Mutating a minibinder against a DinB family protein

The target was a DinB family protein from a Chloroflexota bacterium.

Target sequence: MELTDIIRFTFERVWTTVDHALDGLTDEEISRRPNGHSNSIGWIAWHMARVEDRWFQMVLQEKPQLWESEWAAKLGMPADPNYAGGGMTPEDVDKFKTPTVQQIKDYSRAARQATSDYVNNVQPEQFDKAIDTFFGRTMTIGEIFGHVLCELNQHAGQVSYLKGYYQGYQGRVIPPPPKSQ

Starting binder sequence: GSEEFERELEELSEEFEELAGEIRPAPEDPDEFIAEMLDALLEEIERMMENGVSKVRIMRILFFMIGQYSDPEVKEVLQRAWMIVAEMNQASQ

Folding the sequences together gives this model.
Amino acid sequence: MELTDIIRFTFERVWTTVDHALDGLTDEEISRRPNGHSNSIGWIAWHMARVEDRWFQMVLQEKPQLWESEWAAKLGMPADPNYAGGGMTPEDVDKFKTPTVQQIKDYSRAARQATSDYVNNVQPEQFDKAIDTFFGRTMTIGEIFGHVLCELNQHAGQVSYLKGYYQGYQGRVIPPPPKSQ
Amino acid sequence: GSEEFERELEELSEEFEELAGEIRPAPEDPDEFIAEMLDALLEEIERMMENGVSKVRIMRILFFMIGQYSDPEVKEVLQRAWMIVAEMNQASQ
């Protein structure tokens, strides 16, 4: 098993967890803010796709995000490369127009495909390569993989918890791992 | 290093703010303001590149600047410059 196989498997686990949590939710349910103050499921899932897009396009490849090039317009949202949810005030979150479940799935699919393409082509000797992250620090490619997986798993847990909050505890749980090919 | 980045950022930010002050009293049309500011900003970026500032360094500067402003028209100018620079086919330096 190569190190990239572990990374790929872990991304696939995160993606499956989020898809499982979104399954059966309506556009209304994903737009709800718990208690009126916390982030909605739709905001969190959108933010997750924005995180992948930013790290795997702008940071790792120094090119425009899929967001600026295509998806901001498709979702009717600002094409700002910094518009990813970070730093939003409570008023900004109140004004956030949650995309539909389908819009979130479609953007996520594009971002995940780009993530997969990068991970499938990264060579082992590149993991120690230093990258300027645009956020005031340098990180290796390996550290970036760890950082992104950590953040995405935190958010996948938030989405899964909120699904149970709205629909009641269903007794499950992360679905089985996807089959290896 | 970081001193060079800070100097370059300060220089571009000061030029950008000066340009905005020169243009702001005239156009009521947001699109006209954006077009004039973008043209002027790209001329300054071109001068920076001629003086040896790399594409990646300019991307870092613009990315930081986008985060510094809340005015939608100002941000739009910076976002368009970002996209233009990011899509350039230039040897890294």
């Amino acid at each position: 098993m190569e190190l990239t196989d572990i990374i790929r498997f872990t991304f696939e686990r995160v993606w499956t967890t989020v898809d499982h949590a979104l399954d059966g939710l309506t556009d209304e349910e994903i737009s709800r803010r718990p208690n009126g103050h916390s982030n909605s499921i739709g905001w969190i899932a959108w933010h997750m796709a924005r995180v992948e897009d930013r790290w795997f396009q702008m940071v790792l490849q120094e090119k425009p995000q899929l967001w600026e090039s295509e998806w901001a317009a498709k979702l009717g949202m600002p094409a700002d490369p910094n518009y990813a949810g970070g730093g939003m005030t409570p008023e900004d979150v109140d004004k956030f127009k949650t995309p539909t479940v389908q819009q979130i799935k479609d953007y996520s699919r594009a971002a995940r495909q780009a993530t997969s393409d990068y991970v499938n082509n990264v060579q082992p000797e590149q993991f120690d390569k230093a990258i300027d992250t645009f956020f005031g620090r340098t990180m290796t490619i390996g550290e970036i993989f760890g950082h992104v997986l950590c953040e995405l798993n935190q958010h996948a847990g938030q989405v899964s918890y909120l699904k149970g909050y709205y629909q009641g505890y269903q007794g499950r749980v992360i679905p089985p791992p996807p089959k290896s090919q | 290093g970081s001193e060079e980045f800070e100097r370059e950022l300060e220089e571009l930010s000061e030029e950008f703010e000066e340009l905005a002050g020169e243009i702001r009293p005239a156009p009521e049309d947001p699109d006209e303001f954006i077009a004039e500011m973008l043209d002027a900003l790209l001329e300054e970026i071109e001068r920076m590149m001629e003086n040896g500032v790399s594409k990646v360094r300019i991307m870092r500067i613009l990315f930081f600047m986008i985060g510094q402003y809340s005015d939608p028209e100002v941000k739009e100018v910076l976002q368009r410059a970002w996209m233009i620079v990011a899509e350039m086919n230039q040897a890294s330096q």

Every structure and outcome here was predicted computationally, and none was measured.

Next to the starting design, which was the first incumbent, the F63W variant was predicted to bind worse. F63, on the binder's third helix, had nestled among target M58, P81, N82, F134 and F135 and hydrogen bonded to N82 through backbone. With tryptophan, the binder could not be placed reliably. The larger ring may have overfilled this mostly hydrophobic site.

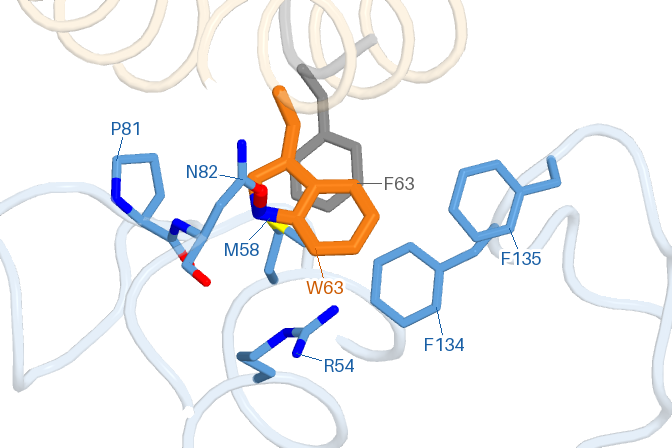
F63W near target M58, P81, N82, F134 and F135, with the old side chain in gray, the new one in orange and target residues in blue. Throughout, dashed lines are the polar contacts of just the one model drawn; some don't hold up in repeat predictions, and the text doesn't count them.

For the binder carrying F63V, predicted association was disfavored relative to the incumbent. Again no dependable complex emerged. Valine is hydrophobic but probably too short to span the same target residues, suggesting that the site needed a particular size and shape.

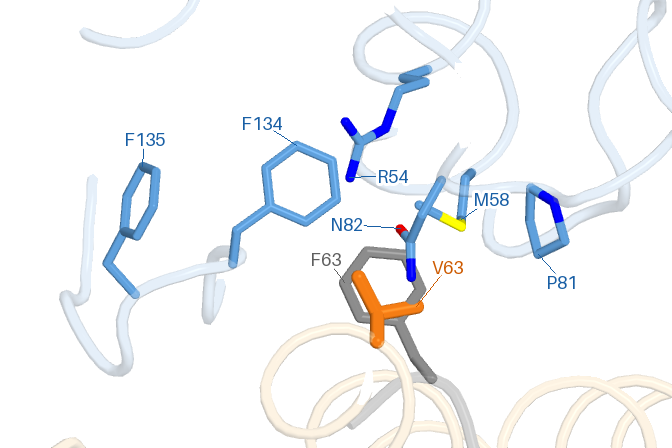
F63V near target M58, P81, N82, F134 and F135.

The predicted binding call for V56N with I66V was a loss. On the third helix, binder V56 had rested against target E62, and I66 against target P81. The variant's placement was uncertain, so neither new contacts nor the responsible mutation could be identified.

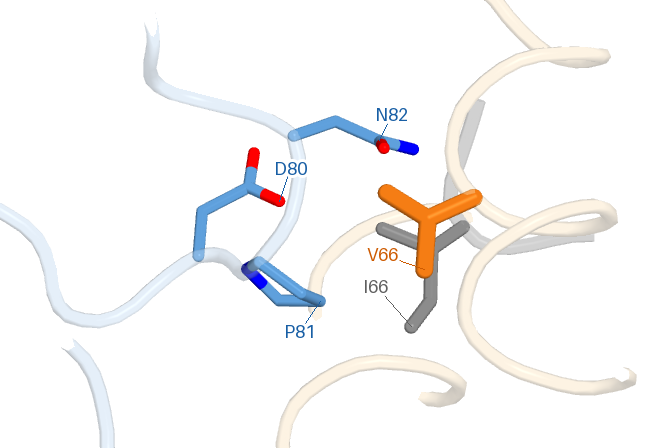
I66V near target D80, P81 and N82.

Next to the incumbent, the variant combining V56R and I66N was predicted to bind far better. Where valine had only touched target E62, arginine formed a salt bridge with it, lay against F134 and hydrogen bonded to the backbones of target V59 and D132. Its long, charged side chain seemed well suited to this acidic patch. N66 gave up isoleucine's packing and only grazed target D80, P81 and N82. Elsewhere, binder Q79 gained contact with P81, while R60 stopped packing against D132. The contacts pointed to arginine, although the pair was not separated. Both mutations entered the new incumbent.

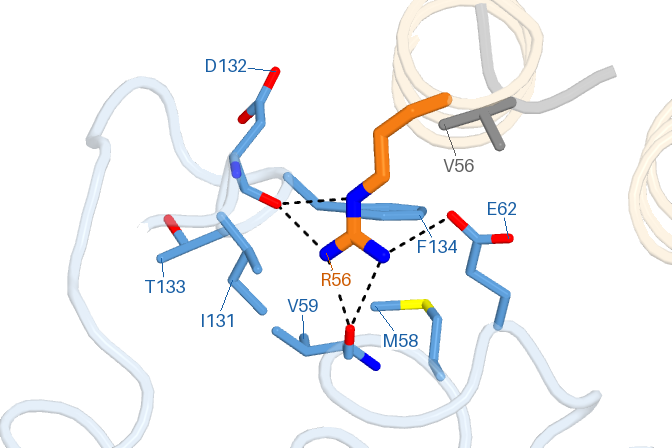
V56R near target V59, E62, D132 and F134.

For the binder carrying M83V, predicted association was on par with the incumbent. On the fourth helix, valine met target P64 as methionine had, so a shorter hydrophobic group apparently sufficed. Binder W82 gained contact with target E62, and Q79 lost P81. M83 was retained.

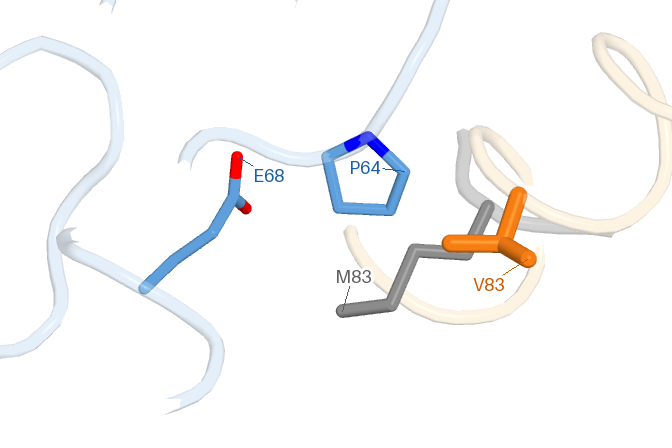
M83V near target P64 and E68.

The predicted binding call for R56K with N66W was a large loss. No trustworthy arrangement replaced the R56 network and the light contacts of N66. Lysine keeps the charge but lacks arginine's spread of hydrogen bond donors, and tryptophan may have crowded the target's D80 to N82 loop. Either could have been responsible.

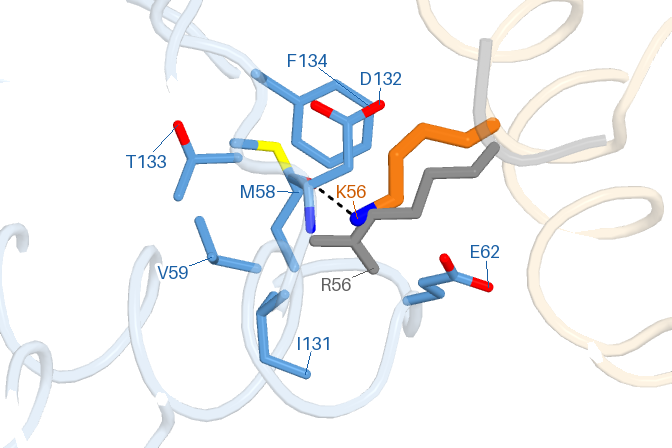
R56K near target V59, E62, D132 and F134.

Next to the incumbent, the variant with F63N and G67S was predicted to bind worse. Binder N63 kept the backbone hydrogen bond to target N82 and added another, but lost all of phenylalanine's packing. S67, like glycine, only brushed N82. A polar bond probably could not repay the lost hydrophobic contact, consistent with the earlier mutations at 63.

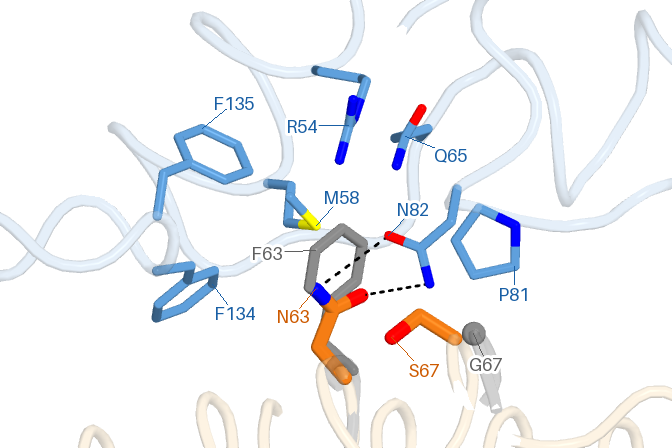
F63N and G67S near target M58, P81, N82, F134 and F135.

For the binder carrying G67H and K75D, predicted association was disfavored relative to the incumbent. Histidine packed against target N82 and hydrogen bonded to it, where glycine had scarcely reached. On the fourth helix, however, D75 had no lasting contact in place of lysine's salt bridge to target D80, and binder Q79 lost P81. Setting an acid near an acid was the likelier cause, though neither mutation was tested alone.

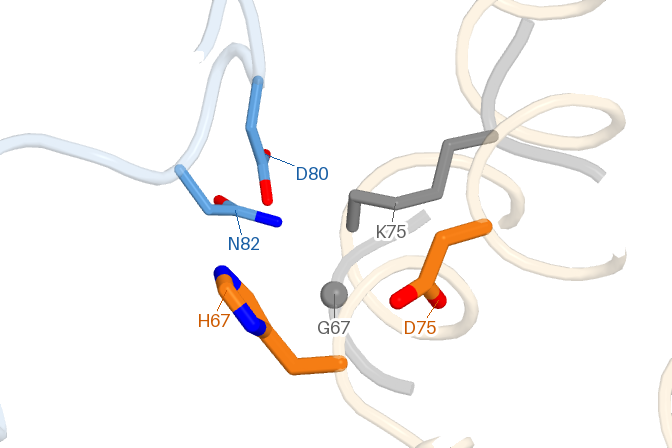
G67H and K75D near target D80 and N82.

The predicted binding call for R56I was a large loss. Isoleucine still touched target E62, but the salt bridge, both backbone hydrogen bonds and the F134 contact disappeared. Binder W82 also lost F134. This single mutation supported a central role for arginine's polar network.

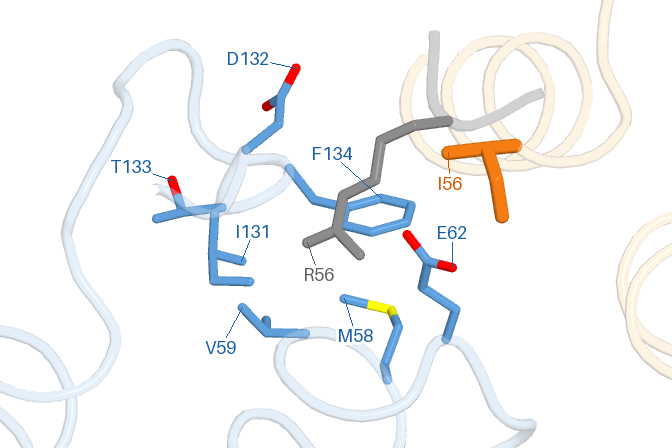
R56I near target V59, E62, D132 and F134.

Next to the incumbent, the R56L variant was predicted to bind far worse. Its position on the target was unresolved. Like isoleucine, leucine offers neither charge nor side-chain hydrogen bonds, which likely explained why it could not replace arginine.

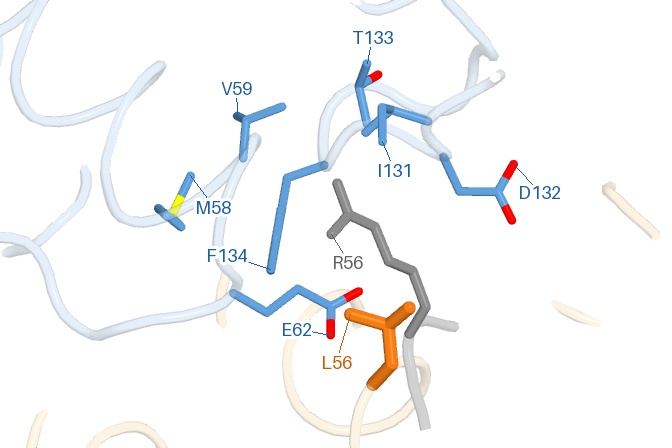
R56L near target V59, E62, D132 and F134.

For the binder carrying F64Y and N66A, predicted association was strongly disfavored relative to the incumbent. Binder F64, on the third helix, had only skimmed target F134, and N66 had skimmed the D80 to N82 loop. The variant gave no credible complex, and such faint original contacts did not explain so large an effect.

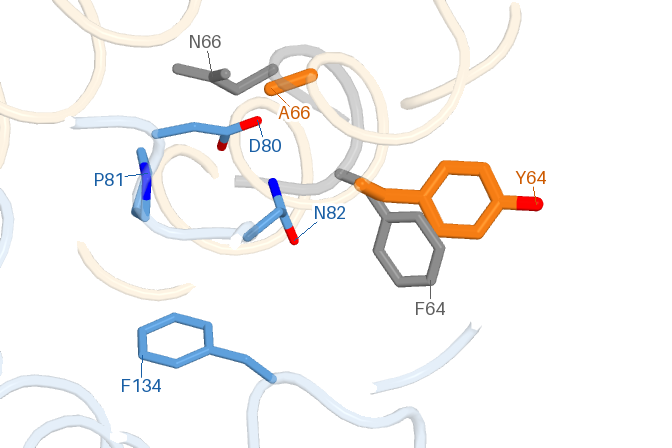
N66A and F64Y near target D80, P81, N82 and F134.

The predicted binding call for R60W with N66T was essentially no change. On the third helix, R60 had formed a salt bridge with target D132 and leaned on F134. Tryptophan instead lay against target M58, V59, D132 and T133, hydrogen bonding to the backbones of the last two, while T66 packed against P81. Binder R57 took up a salt bridge to D132, and binder F5 and R56 reached target G136 and I131, respectively. Meanwhile, binder M59 and W82 lost F134, and F63 lost F135. These exchanges appeared to cancel, and neither mutation was kept.

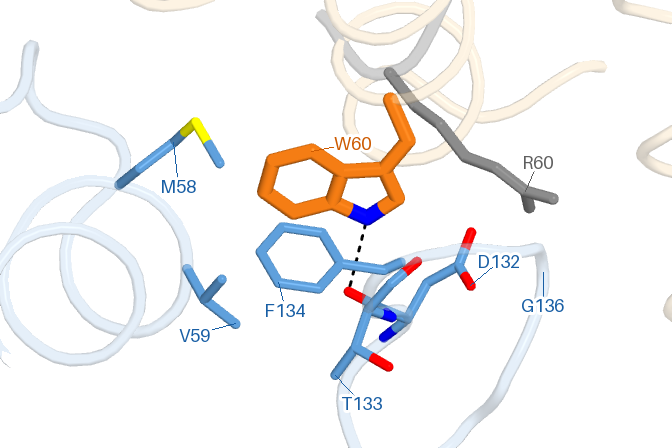
R60W near target M58, V59, D132, T133 and F134.

Next to the incumbent, the W82F variant was predicted to bind better. Tryptophan, on the fourth helix, had contacted target M58, K63, P64 and F134. Phenylalanine kept M58 and F134 but exchanged the others for E68 and P81, and binder M83 gained target S69. The smaller ring may have settled more comfortably into this site. The variant became the incumbent.

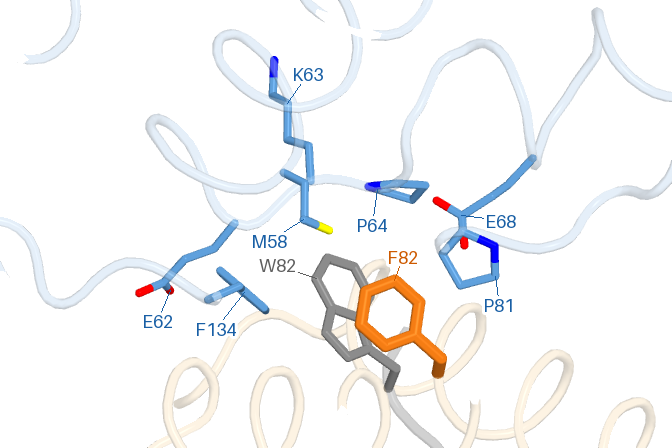
W82F near target M58, K63, P64, E68, P81 and F134.

For the binder carrying E44P, predicted association was disfavored relative to the incumbent. Neither residue at this position on the second helix held a steady target contact, yet binder K55 lost its packing against target E62. Proline may have distorted the helix and disturbed the interface indirectly.

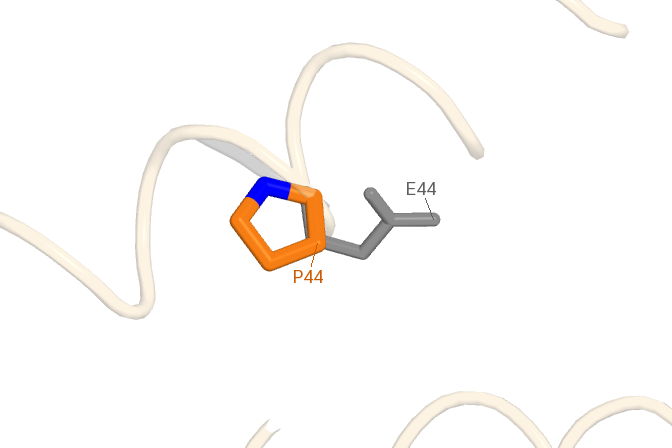
E44P, with no target residue close enough to be drawn.

The predicted binding call for A86D was a large loss. Alanine, on the fourth helix, had sat against target P64, whereas the aspartate variant could not be positioned with confidence. A larger, charged group was probably a poor match for the nonpolar proline ring.

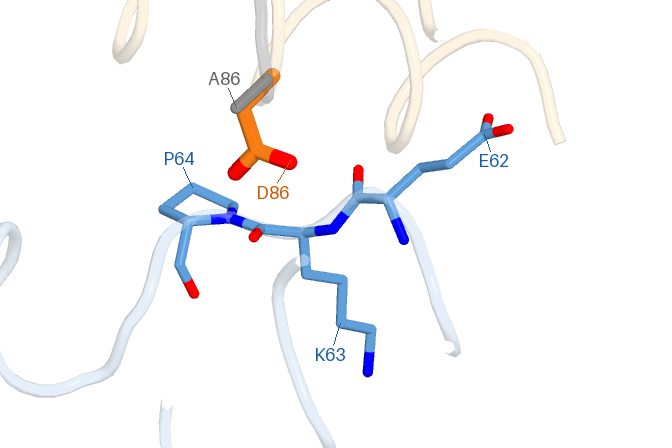
A86D, laid onto the earlier design's pose, near target E62, K63 and P64.

Next to the incumbent, the F82L variant was predicted to bind about equally well. Leucine retained target P81 but lost M58, E68 and F134. The contacts did not explain the tie, though it suggested that moderate hydrophobic size mattered more here than aromaticity. F82 stayed.

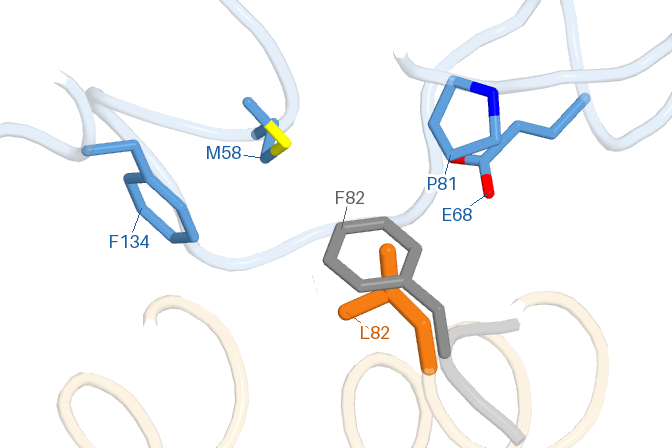
F82L near target M58, E68, P81 and F134.

For the binder carrying R57M, predicted association was favored over the incumbent. Arginine, on the third helix, had only just reached target D132, and methionine made no persistent contact, so the interface contacts did not account for the gain. The mutation was kept.

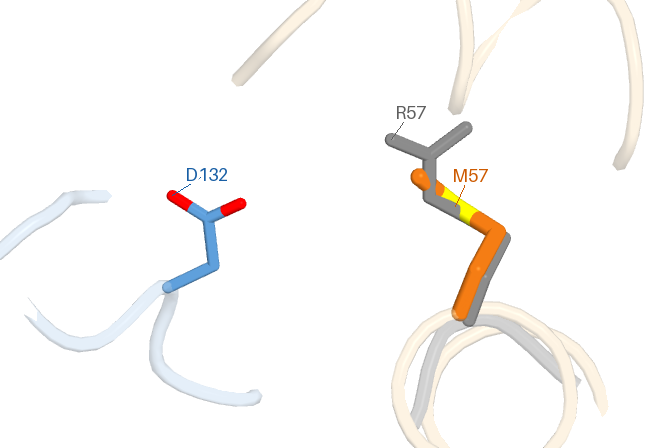
R57M near target D132.

That variant was the best overall, carrying V56R, R57M, I66N and W82F. It had a confidently modelled interface and was predicted to bind far better than the starting design.

Final binder sequence: GSEEFERELEELSEEFEELAGEIRPAPEDPDEFIAEMLDALLEEIERMMENGVSKRMIMRILFFMNGQYSDPEVKEVLQRAFMIVAEMNQASQ

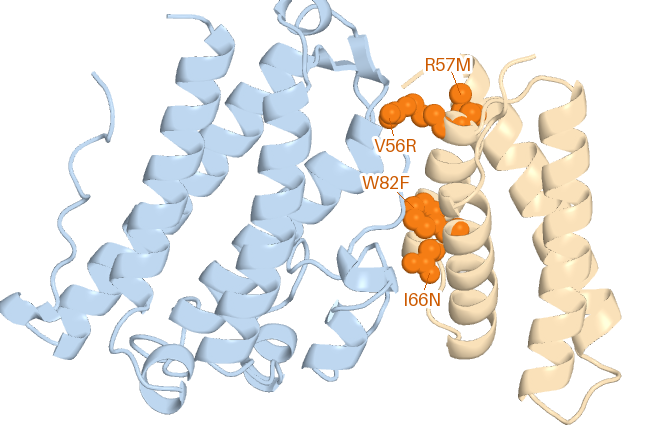
The final complex, with the target in pale blue, the binder in pale orange and side chains that differ from the start as orange spheres.

The predictions favored a hydrophobic center flanked by polar anchors, presented by the binder's third and fourth helices. At the center, they favored phenylalanine at binder position 63 and phenylalanine or leucine at 82, facing the target surface around M58, P81 and F134. The clearest anchor was binder R56, engaging target E62 and the backbones of V59 and D132. The best design also paired binder R60 with target D132 and K75 with D80, and its N66 hydrogen bonded to target D80 and N82, although position 60 accepted tryptophan alongside T66. Against target P64, the predictions supported alanine at binder position 86 and methionine or valine at 83. They preferred methionine to arginine at 57 for no evident reason. They argued against tryptophan or valine at 63, aliphatic replacements for R56, aspartate at 86 and proline at 44, and, on the weaker evidence of paired mutations, against asparagine at 63 and an acid at 75.